Nanobody design against a Spongiibacter DUF1993 domain-containing protein

The target was a DUF1993 domain-containing protein from Spongiibacter: MAISLYDASVGTYLQLITSTLSVLDKARVFCEENGRSVESLLDDALCDDMFPLSFQLRSVVHHSLGCIKGLEKGLFTPPTPETLTFDELYQRIVDAKTTLEAVEPQSVNGLADNPMMFKMTGVELPFTAENFVMSFSLPNFYFHTSMVYALLRKAGVPIGKVDFLGPMKMG

The starting binder was a nanobody (VHH): DVQLQESGGGLVQAGGSLRLSCAASGSISRFMVLGWWRQAPGKEREFVARILLHTEIKLADSVKGRFTISIDSAENTLALQMNRLKPEDTAVYYCFAYEDLEYWGQGTQVTVSS

Backbone model:
Amino acid sequence: MAISLYDASVGTYLQLITSTLSVLDKARVFCEENGRSVESLLDDALCDDMFPLSFQLRSVVHHSLGCIKGLEKGLFTPPTPETLTFDELYQRIVDAKTTLEAVEPQSVNGLADNPMMFKMTGVELPFTAENFVMSFSLPNFYFHTSMVYALLRKAGVPIGKVDFLGPMKMG
Amino acid sequence: DVQLQESGGGLVQAGGSLRLSCAASGSISRFMVLGWWRQAPGKEREFVARILLHTEIKLADSVKGRFTISIDSAENTLALQMNRLKPEDTAVYYCFAYEDLEYWGQGTQVTVSS
Repeated sequence: MAISLYDASVGTYLQLITSTLSVLDKARVFCEENGRSVESLLDDALCDDMFPLSFQLRSVVHHSLGCIKGLEKGLFTPPTPETLTFDELYQRIVDAKTTLEAVEPQSVNGLADNPMMFKMTGVELPFTAENFVMSFSLPNFYFHTSMVYALLRKAGVPIGKVDFLGPMKMG
Repeated sequence: DVQLQESGGGLVQAGGSLRLSCAASGSISRFMVLGWWRQAPGKEREFVARILLHTEIKLADSVKGRFTISIDSAENTLALQMNRLKPEDTAVYYCFAYEDLEYWGQGTQVTVSS
């Protein structure tokens, strides 16, 4: 039996967004218990030339809810720079979860063969909706959710692989 | 956090050659798109050349056969070899890079005199 585009995208996004909120909750508790501000985590990066935790968190939303909104429009664009607090980042992920929970399966499944353009200044990269989801959005989403986990674990937050996997669909 | 620095611009006679270089802070392998745009006085910035995923090259029609774009992984730079230069190639040349955000260099002036 084939998996639907909705199940591959929204289903995956919701699973790992839920786990991302859970590890952020643990990060807040960790910071409180250790007399640190949660804001102190946002500038952490794995290397000097990699994006910090704050951008990793924005990218979780951009490559999940942002993908679904892009499918509806046939258009996806890079994010713009912005600075957000921990609570603002957290709330954006909560809002993304709520919005994704309301998405109807047929509204995504019906778009699978539709054109999808990734557009940046002077460059246009064409996809079908399903090729965009499977070859661009999901790989980016897994990358950024993994980076959130890794940076928090490196900072000392008491999380493990089970916290990252979240609610698996067993059966 | 990304810094792009162009070099190699200057004054050259028509028919001559120049090689532009763009140094990137951090590893150049991070960028999905690398390229060159140019802007002549009073005109909009225009596409010159780009590399997608370090393999797929596209050149503007006006520079095909004359310009070559390449990546030097050892030097961590993007290059533009410009041959058989014409006065209409006179412009400020900008390095462009993309990884999740778009980045532009400050530009280097190329002036082609007859």

Residues are numbered sequentially along each chain, without an antibody numbering scheme. All structures were computed, and every statement about binding rests on a prediction rather than a measurement.

The site had two main parts. In one, target D49, F51, P78 and P79 lay near the helical F55, with the binder's CDR1 hydrogen-bonded to D49 and its CDR3 covering the rings. In the other, target strand residues F118, M120, V123 and L125 flanked a turn at T121 and G122, offering a largely nonpolar surface to all three CDRs and some framework. Each trial mutated the baseline, the best binder so far.

Trial 1 combined V33->A, Y98->N and E102->L. All three original residues touched target M120, while Y98 also met P78 and F118, and E102 met P78 and hydrogen-bonded to T121. The mutations were predicted to destabilize the complex severely and were dropped. No reliable pose emerged, so the new contacts were unknown. Removing nonpolar bulk and a hydrogen-bonding side chain together may have left too little to hold the strands.

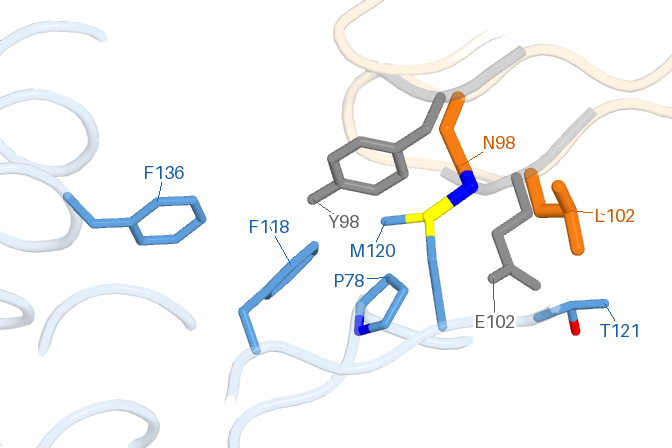
Y98->N and E102->L are shown near target P78, F118, M120 and T121, with old side chains in gray, new ones in orange and target residues in blue. Throughout, dashed lines are the polar contacts of just the one model drawn; only those that persist from model to model count as bonds in the text.

Trial 2 made S29->F in CDR1 and H54->K and E56->I in CDR2, none at a position in steady contact with the target. Predicted binding was essentially unchanged, and the baseline stood. The new side chains also found no lasting partner, which probably explains their tolerance, although some packing along the target strands rearranged.

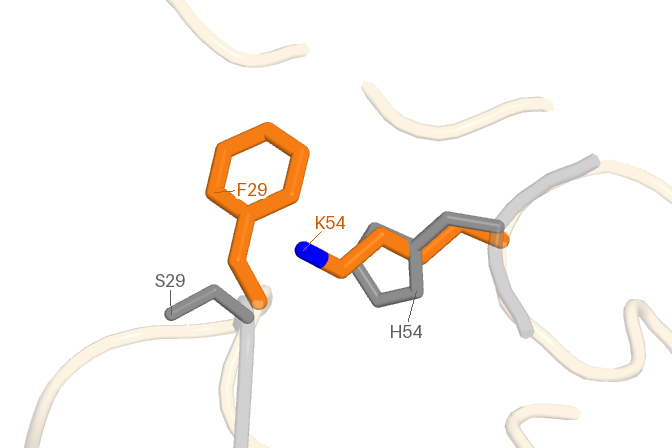
S29->F and H54->K are shown with no target residue near enough to draw.

Trial 3 changed CDR3 with E99->L, D100->M and L101->A. E99 had grazed target F51, while D100 and L101 rested on F51 and F55, with L101 also reaching P79. This set was predicted to impair binding greatly and was discarded. The binder could not be placed with confidence. Loss of the leucine's cover over the aromatic rings is a plausible cause, but two negative charges disappeared with it.

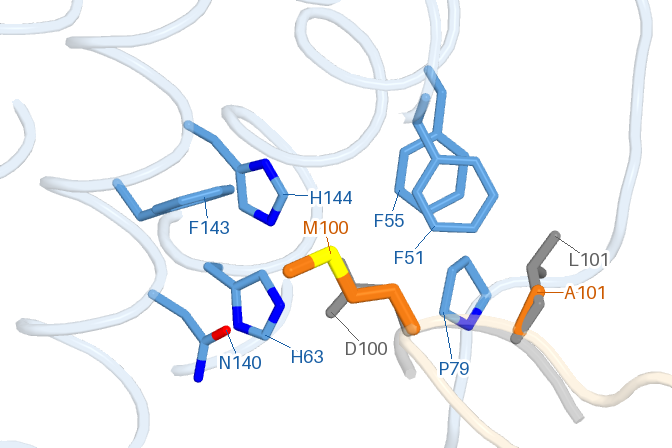
D100->M and L101->A are shown with target F51, F55, H63, P79 and H144.

Trial 4 introduced S27->T, F96->L and D100->E. S27 had a backbone hydrogen bond to target D49, F96 lay against M120, and D100 against F51 and F55. The combination was predicted to stabilize the complex and became the baseline. T27 kept the backbone bond, and L96 only brushed target M120 and T121. E100 retained the aromatic contacts and hydrogen-bonded to target H63 and H144. Glutamate's extra methylene probably brought the carboxylate within reach of these histidines, though its contribution was not isolated.

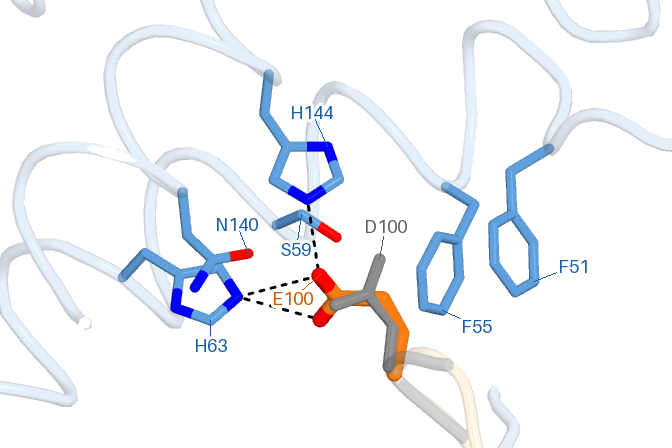
D100->E is shown among target F51, F55, H63 and H144.

Trial 5 paired G26->R with L101->R. G26 had made slight contact with target D49, and L101 had covered F51, F55 and P79. The pair was rejected, being predicted to impair binding sharply. R26 bonded to the backbone of target D48, and binder R30 gained a salt bridge to D49, but the earlier hydrogen bonds from T27 and R30 to D49 were lost, as was that from E100 to target H63. R101 only skimmed the nonpolar patch. Both a disturbed CDR1 and a charge in place of leucine could have contributed.

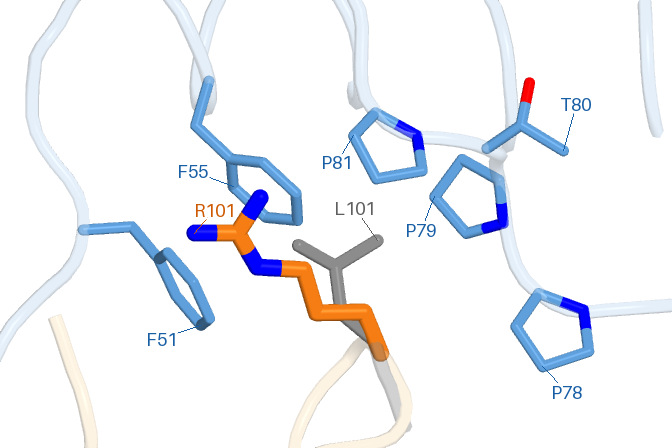
L101->R is shown beside target F51, F55, P79 and P81.

Trial 6 made G26->K, E99->D and Y103->D. G26 bordered target D49, and E99 and Y103 both leaned on F51. The mutations were predicted to destabilize the complex and were not kept. K26 bonded to the target D48 backbone while binder T27 again lost its bond to D49. D99 scarcely reached target F51, and D103 had no steady contact. The cost may have come from CDR1, from thinner cover on F51, or from both.

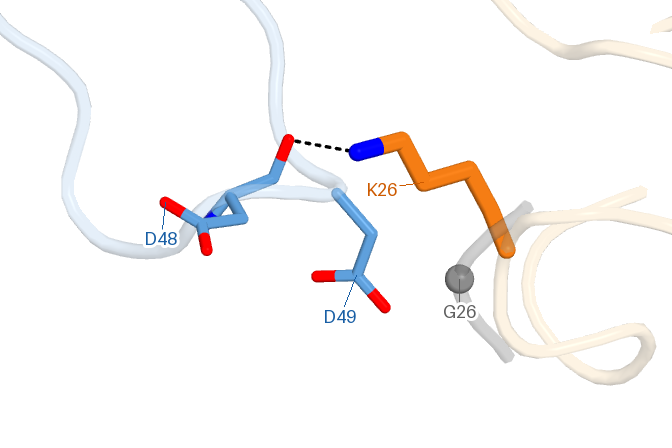
G26->K is shown next to target D48 and D49.

Trial 7 combined two reversions, T27->S and E100->D, with M32->L. T27 had bonded to target D49, M32 had touched F118, and E100 had met F51, F55 and both histidines. These changes were predicted to impair binding, so the baseline remained. S27 preserved the backbone bond, but L32 lost target F118, and D100 kept only the aromatic contacts. Shorter reach at either 32 or 100 could account for the result.

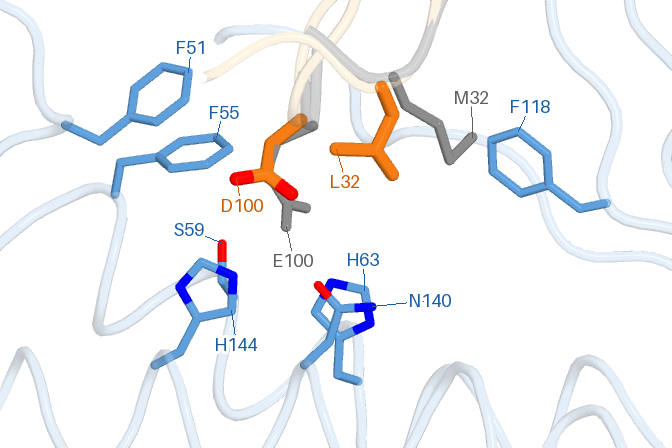
E100->D and M32->L are shown with target F51, F55, H63, F118 and H144.

Trial 8 joined G26->D, at the edge of target D49, to E100->D, at the residue bonded to target H63 and H144. The pair was predicted to destabilize the complex strongly and was set aside. D100 again lacked the histidine bonds. D26 pressed against target D49, and binder T27 lost its backbone bond. Placing two carboxylates together may have added to the cost of shortening residue 100.

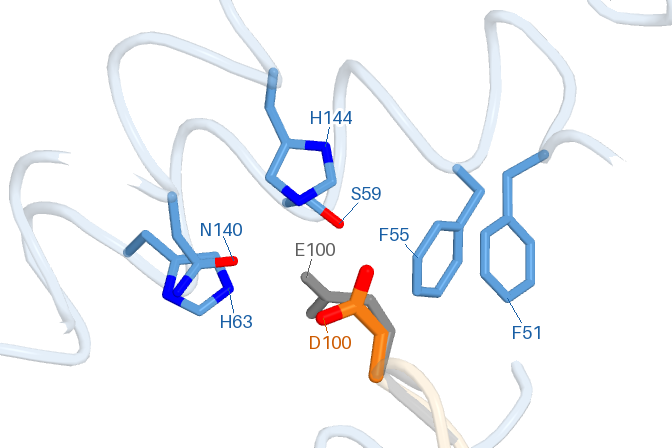
E100->D is shown with target F51, F55, H63 and H144.

Trial 9 made G26->Y, M32->F and L101->D. G26 had grazed target D49, M32 had met F118, and L101 had lain on F51, F55 and P79. Binding was predicted to be greatly impaired, and nothing was carried forward. Y26 spread over target D49, M50 and F51, F32 reached F118, L125 and F136, and D101 formed a salt bridge with R58. These gains apparently did not offset the losses, which included leucine's aromatic contacts and the backbone bond of binder T27.

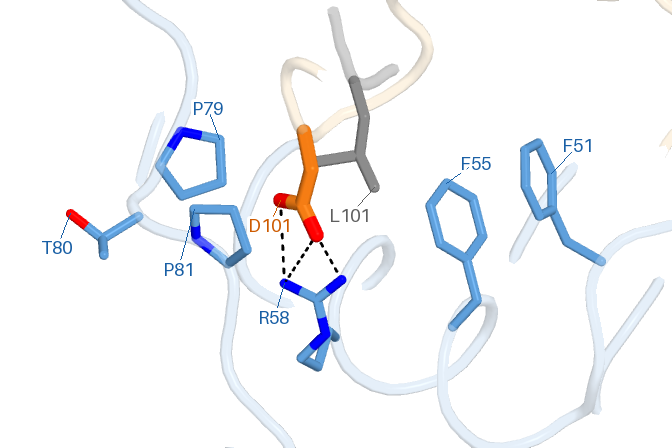
L101->D is shown near target F51, F55, R58 and P81.

Trial 10 introduced Y98->N, E99->D and L101->V. Y98 had contacted target P78, F118 and M120, E99 had touched F51, and L101 had covered F51, F55 and P79. The set was predicted to improve binding and became the baseline. N98 kept target M120 and added a hydrogen bond to the T121 backbone. D99 stayed on target F51 and V101 on F51 and F55, while binder E100 left both rings. An amide suits an exposed backbone, and valine preserves nonpolar cover, so the two may have worked together. Y98->N and E99->D had each appeared in a rejected set, a reminder that a group's outcome need not describe each member.

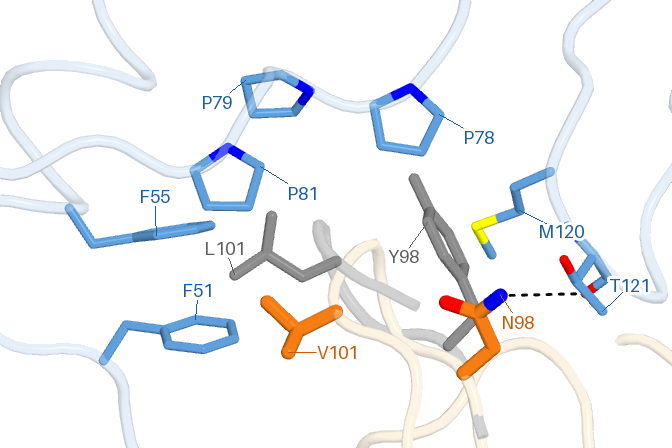
L101->V and Y98->N are shown with target F51, F55, P78, M120 and T121.

Trial 11 made R30->Y, L96->G and Y103->F. R30 had bonded to the backbone of target D49, L96 had rested on T121, and Y103 had brushed F51. The mutations were predicted to destabilize the complex markedly and were dropped. F103 settled on target F51, but Y30 hardly reached D49, and G96 had no steady contact. The missing arginine bond and the space and flexibility left by glycine are both plausible causes.

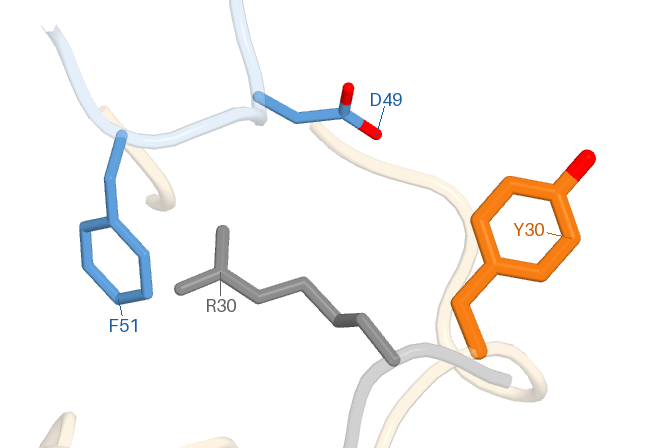
R30->Y is shown beside target D49 and F51.

Trial 12 altered CDR1 with G26->S, T27->V and V33->I. G26 had skirted target D49, T27 had bonded to it, and V33 had sat on G122 and V123. Predicted binding was severely impaired, leaving the baseline in place. S26 hydrogen-bonded to target D49, but V27 lacked the backbone bond. I33 lay on target M120 and V123, while binder M32 lost F118 and N98 lost its bond to T121. Even these modest changes may have disturbed the fit at both parts of the site.

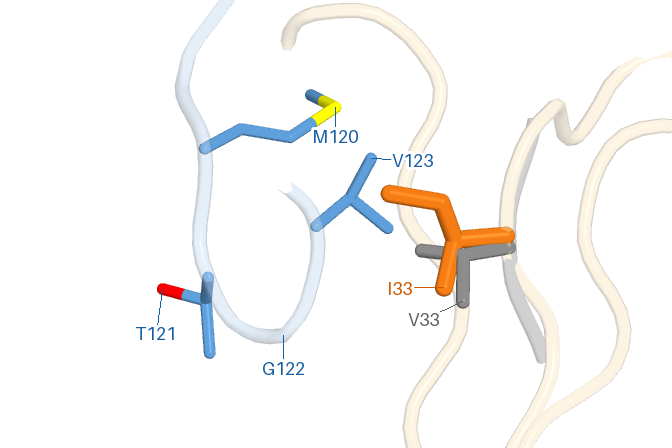
V33->I is shown against target M120, T121, G122 and V123.

Trial 13 made R50->N and L52->F in CDR2. R50 had bonded to the backbone of target G122, and L52 had contacted V123 and L125. The pair was predicted to destabilize the complex greatly and was not adopted. Both new residues kept the same partners, although binder M32 lost target F118 and W37 lost G122. The contacts do not readily explain so large an effect.

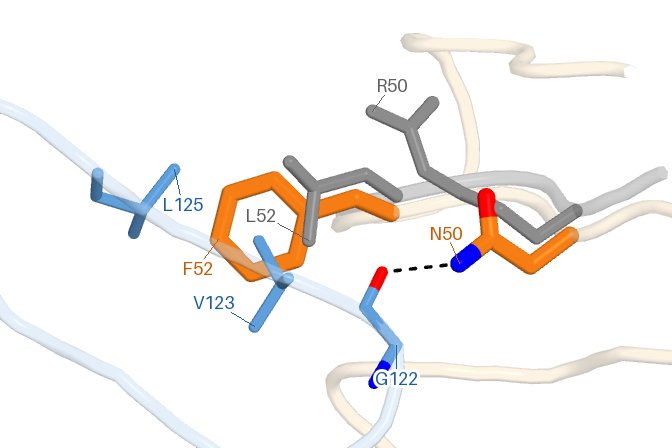
L52->F and R50->N are shown with target G122, V123 and L125.

Trial 14 combined V33->F, L52->G and E100->V. V33 had touched target G122 and V123, L52 had touched V123 and L125, and E100 by then lay against P78. The set was predicted to impair binding heavily and was discarded. The binder shifted, with F33 on target V123 and L125, G52 out of contact, and V100 on F51, F55, P78 and P79. Moving bulk from position 52 to 33 may have forced a less favorable placement.

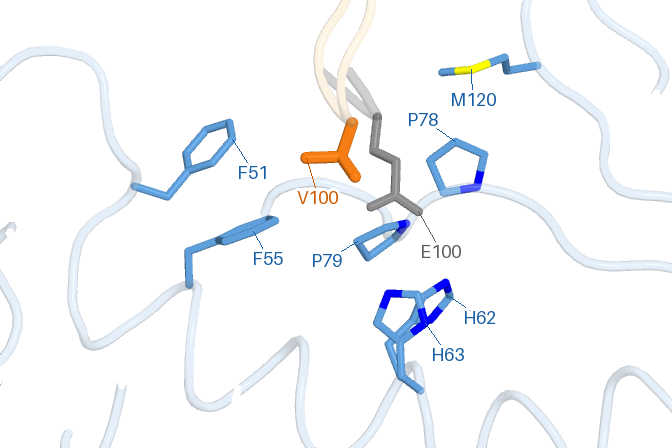
E100->V is shown among target F51, F55, P78 and P79.

Trial 15 made S29->Q and K58->D, at two positions without steady target contacts. The pair was predicted to stabilize the complex and became the baseline. Neither new residue engaged the target, though binder L53 gained contact with target L125. An indirect effect on loop shape or charge is possible, but the contacts leave the cause unclear.

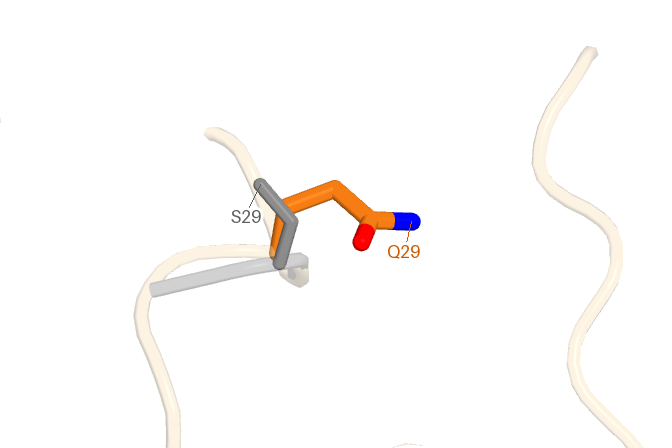
S29->Q is shown with no target residue within drawing range.

Trial 16 introduced R30->I, L53->F and V101->L. R30 had bonded to the target D49 backbone, L53 had met L125, and V101 had covered F51 and F55. The mutations were predicted to impair binding strongly and were rejected. F53 and L101 kept those partners, whereas I30 touched target D49 without a hydrogen bond. That loss is a likely contributor, as in trial 11, but packing elsewhere also changed.

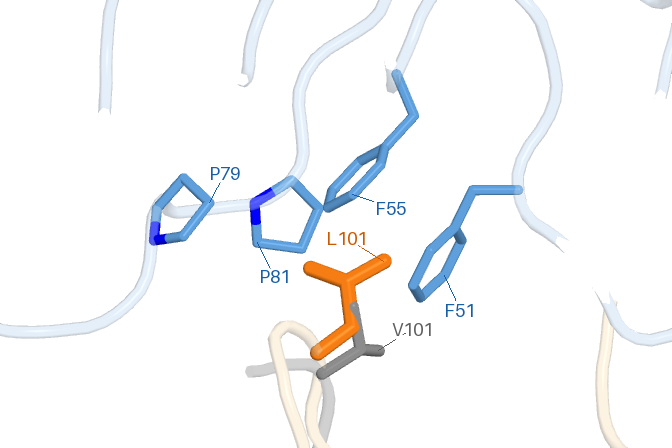
V101->L is shown beside target F51, F55, P79 and P81.

The best design came from trial 15 and carried S27->T, S29->Q, K58->D, F96->L, Y98->N, E99->D, D100->E and L101->V. Its interface was modelled with confidence, and together these mutations were predicted to improve binding greatly over the start. Its sequence was: DVQLQESGGGLVQAGGSLRLSCAASGTIQRFMVLGWWRQAPGKEREFVARILLHTEIDLADSVKGRFTISIDSAENTLALQMNRLKPEDTAVYYCLANDEVEYWGQGTQVTVSS

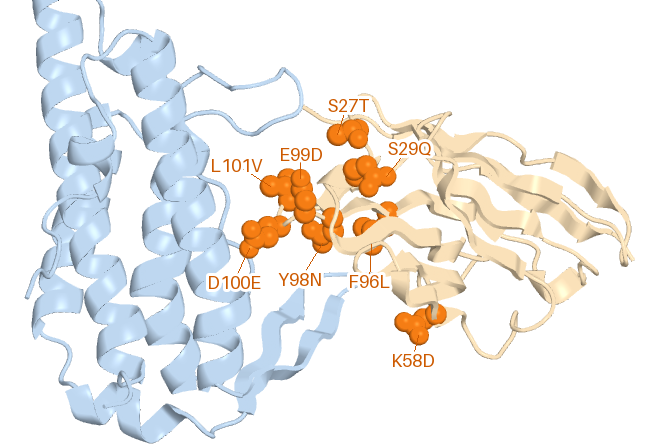
The whole final complex is shown with the target in pale blue, the binder in pale orange and the side chains that differ from the start as orange spheres.

Against this target, the predictions favor a CDR1 with glycine at 26, a backbone bond from 27 to target D49, and arginine at 30 bonded to that residue's backbone. Over target F51 and F55 they favor an aliphatic residue at binder 101, with aspartate at 99 alongside. Glutamate at 100 accompanied the gains, although its histidine bonds had given way to contact with target P78 in the final model. Along the target strands, they favor moderate nonpolar side chains at binder 32, 33, 52, 53 and 96, with R50, N98 and E102 hydrogen-bonding to the target's T121 and G122 turn.

The predictions disfavored every set that added a side chain at binder 26, replaced R30, put a charge or alanine at 101, or changed the residues at 32, 33 or 52. Since all mutations came in groups, these are patterns rather than isolated effects, and new contacts often failed to make up for the loss of established ones.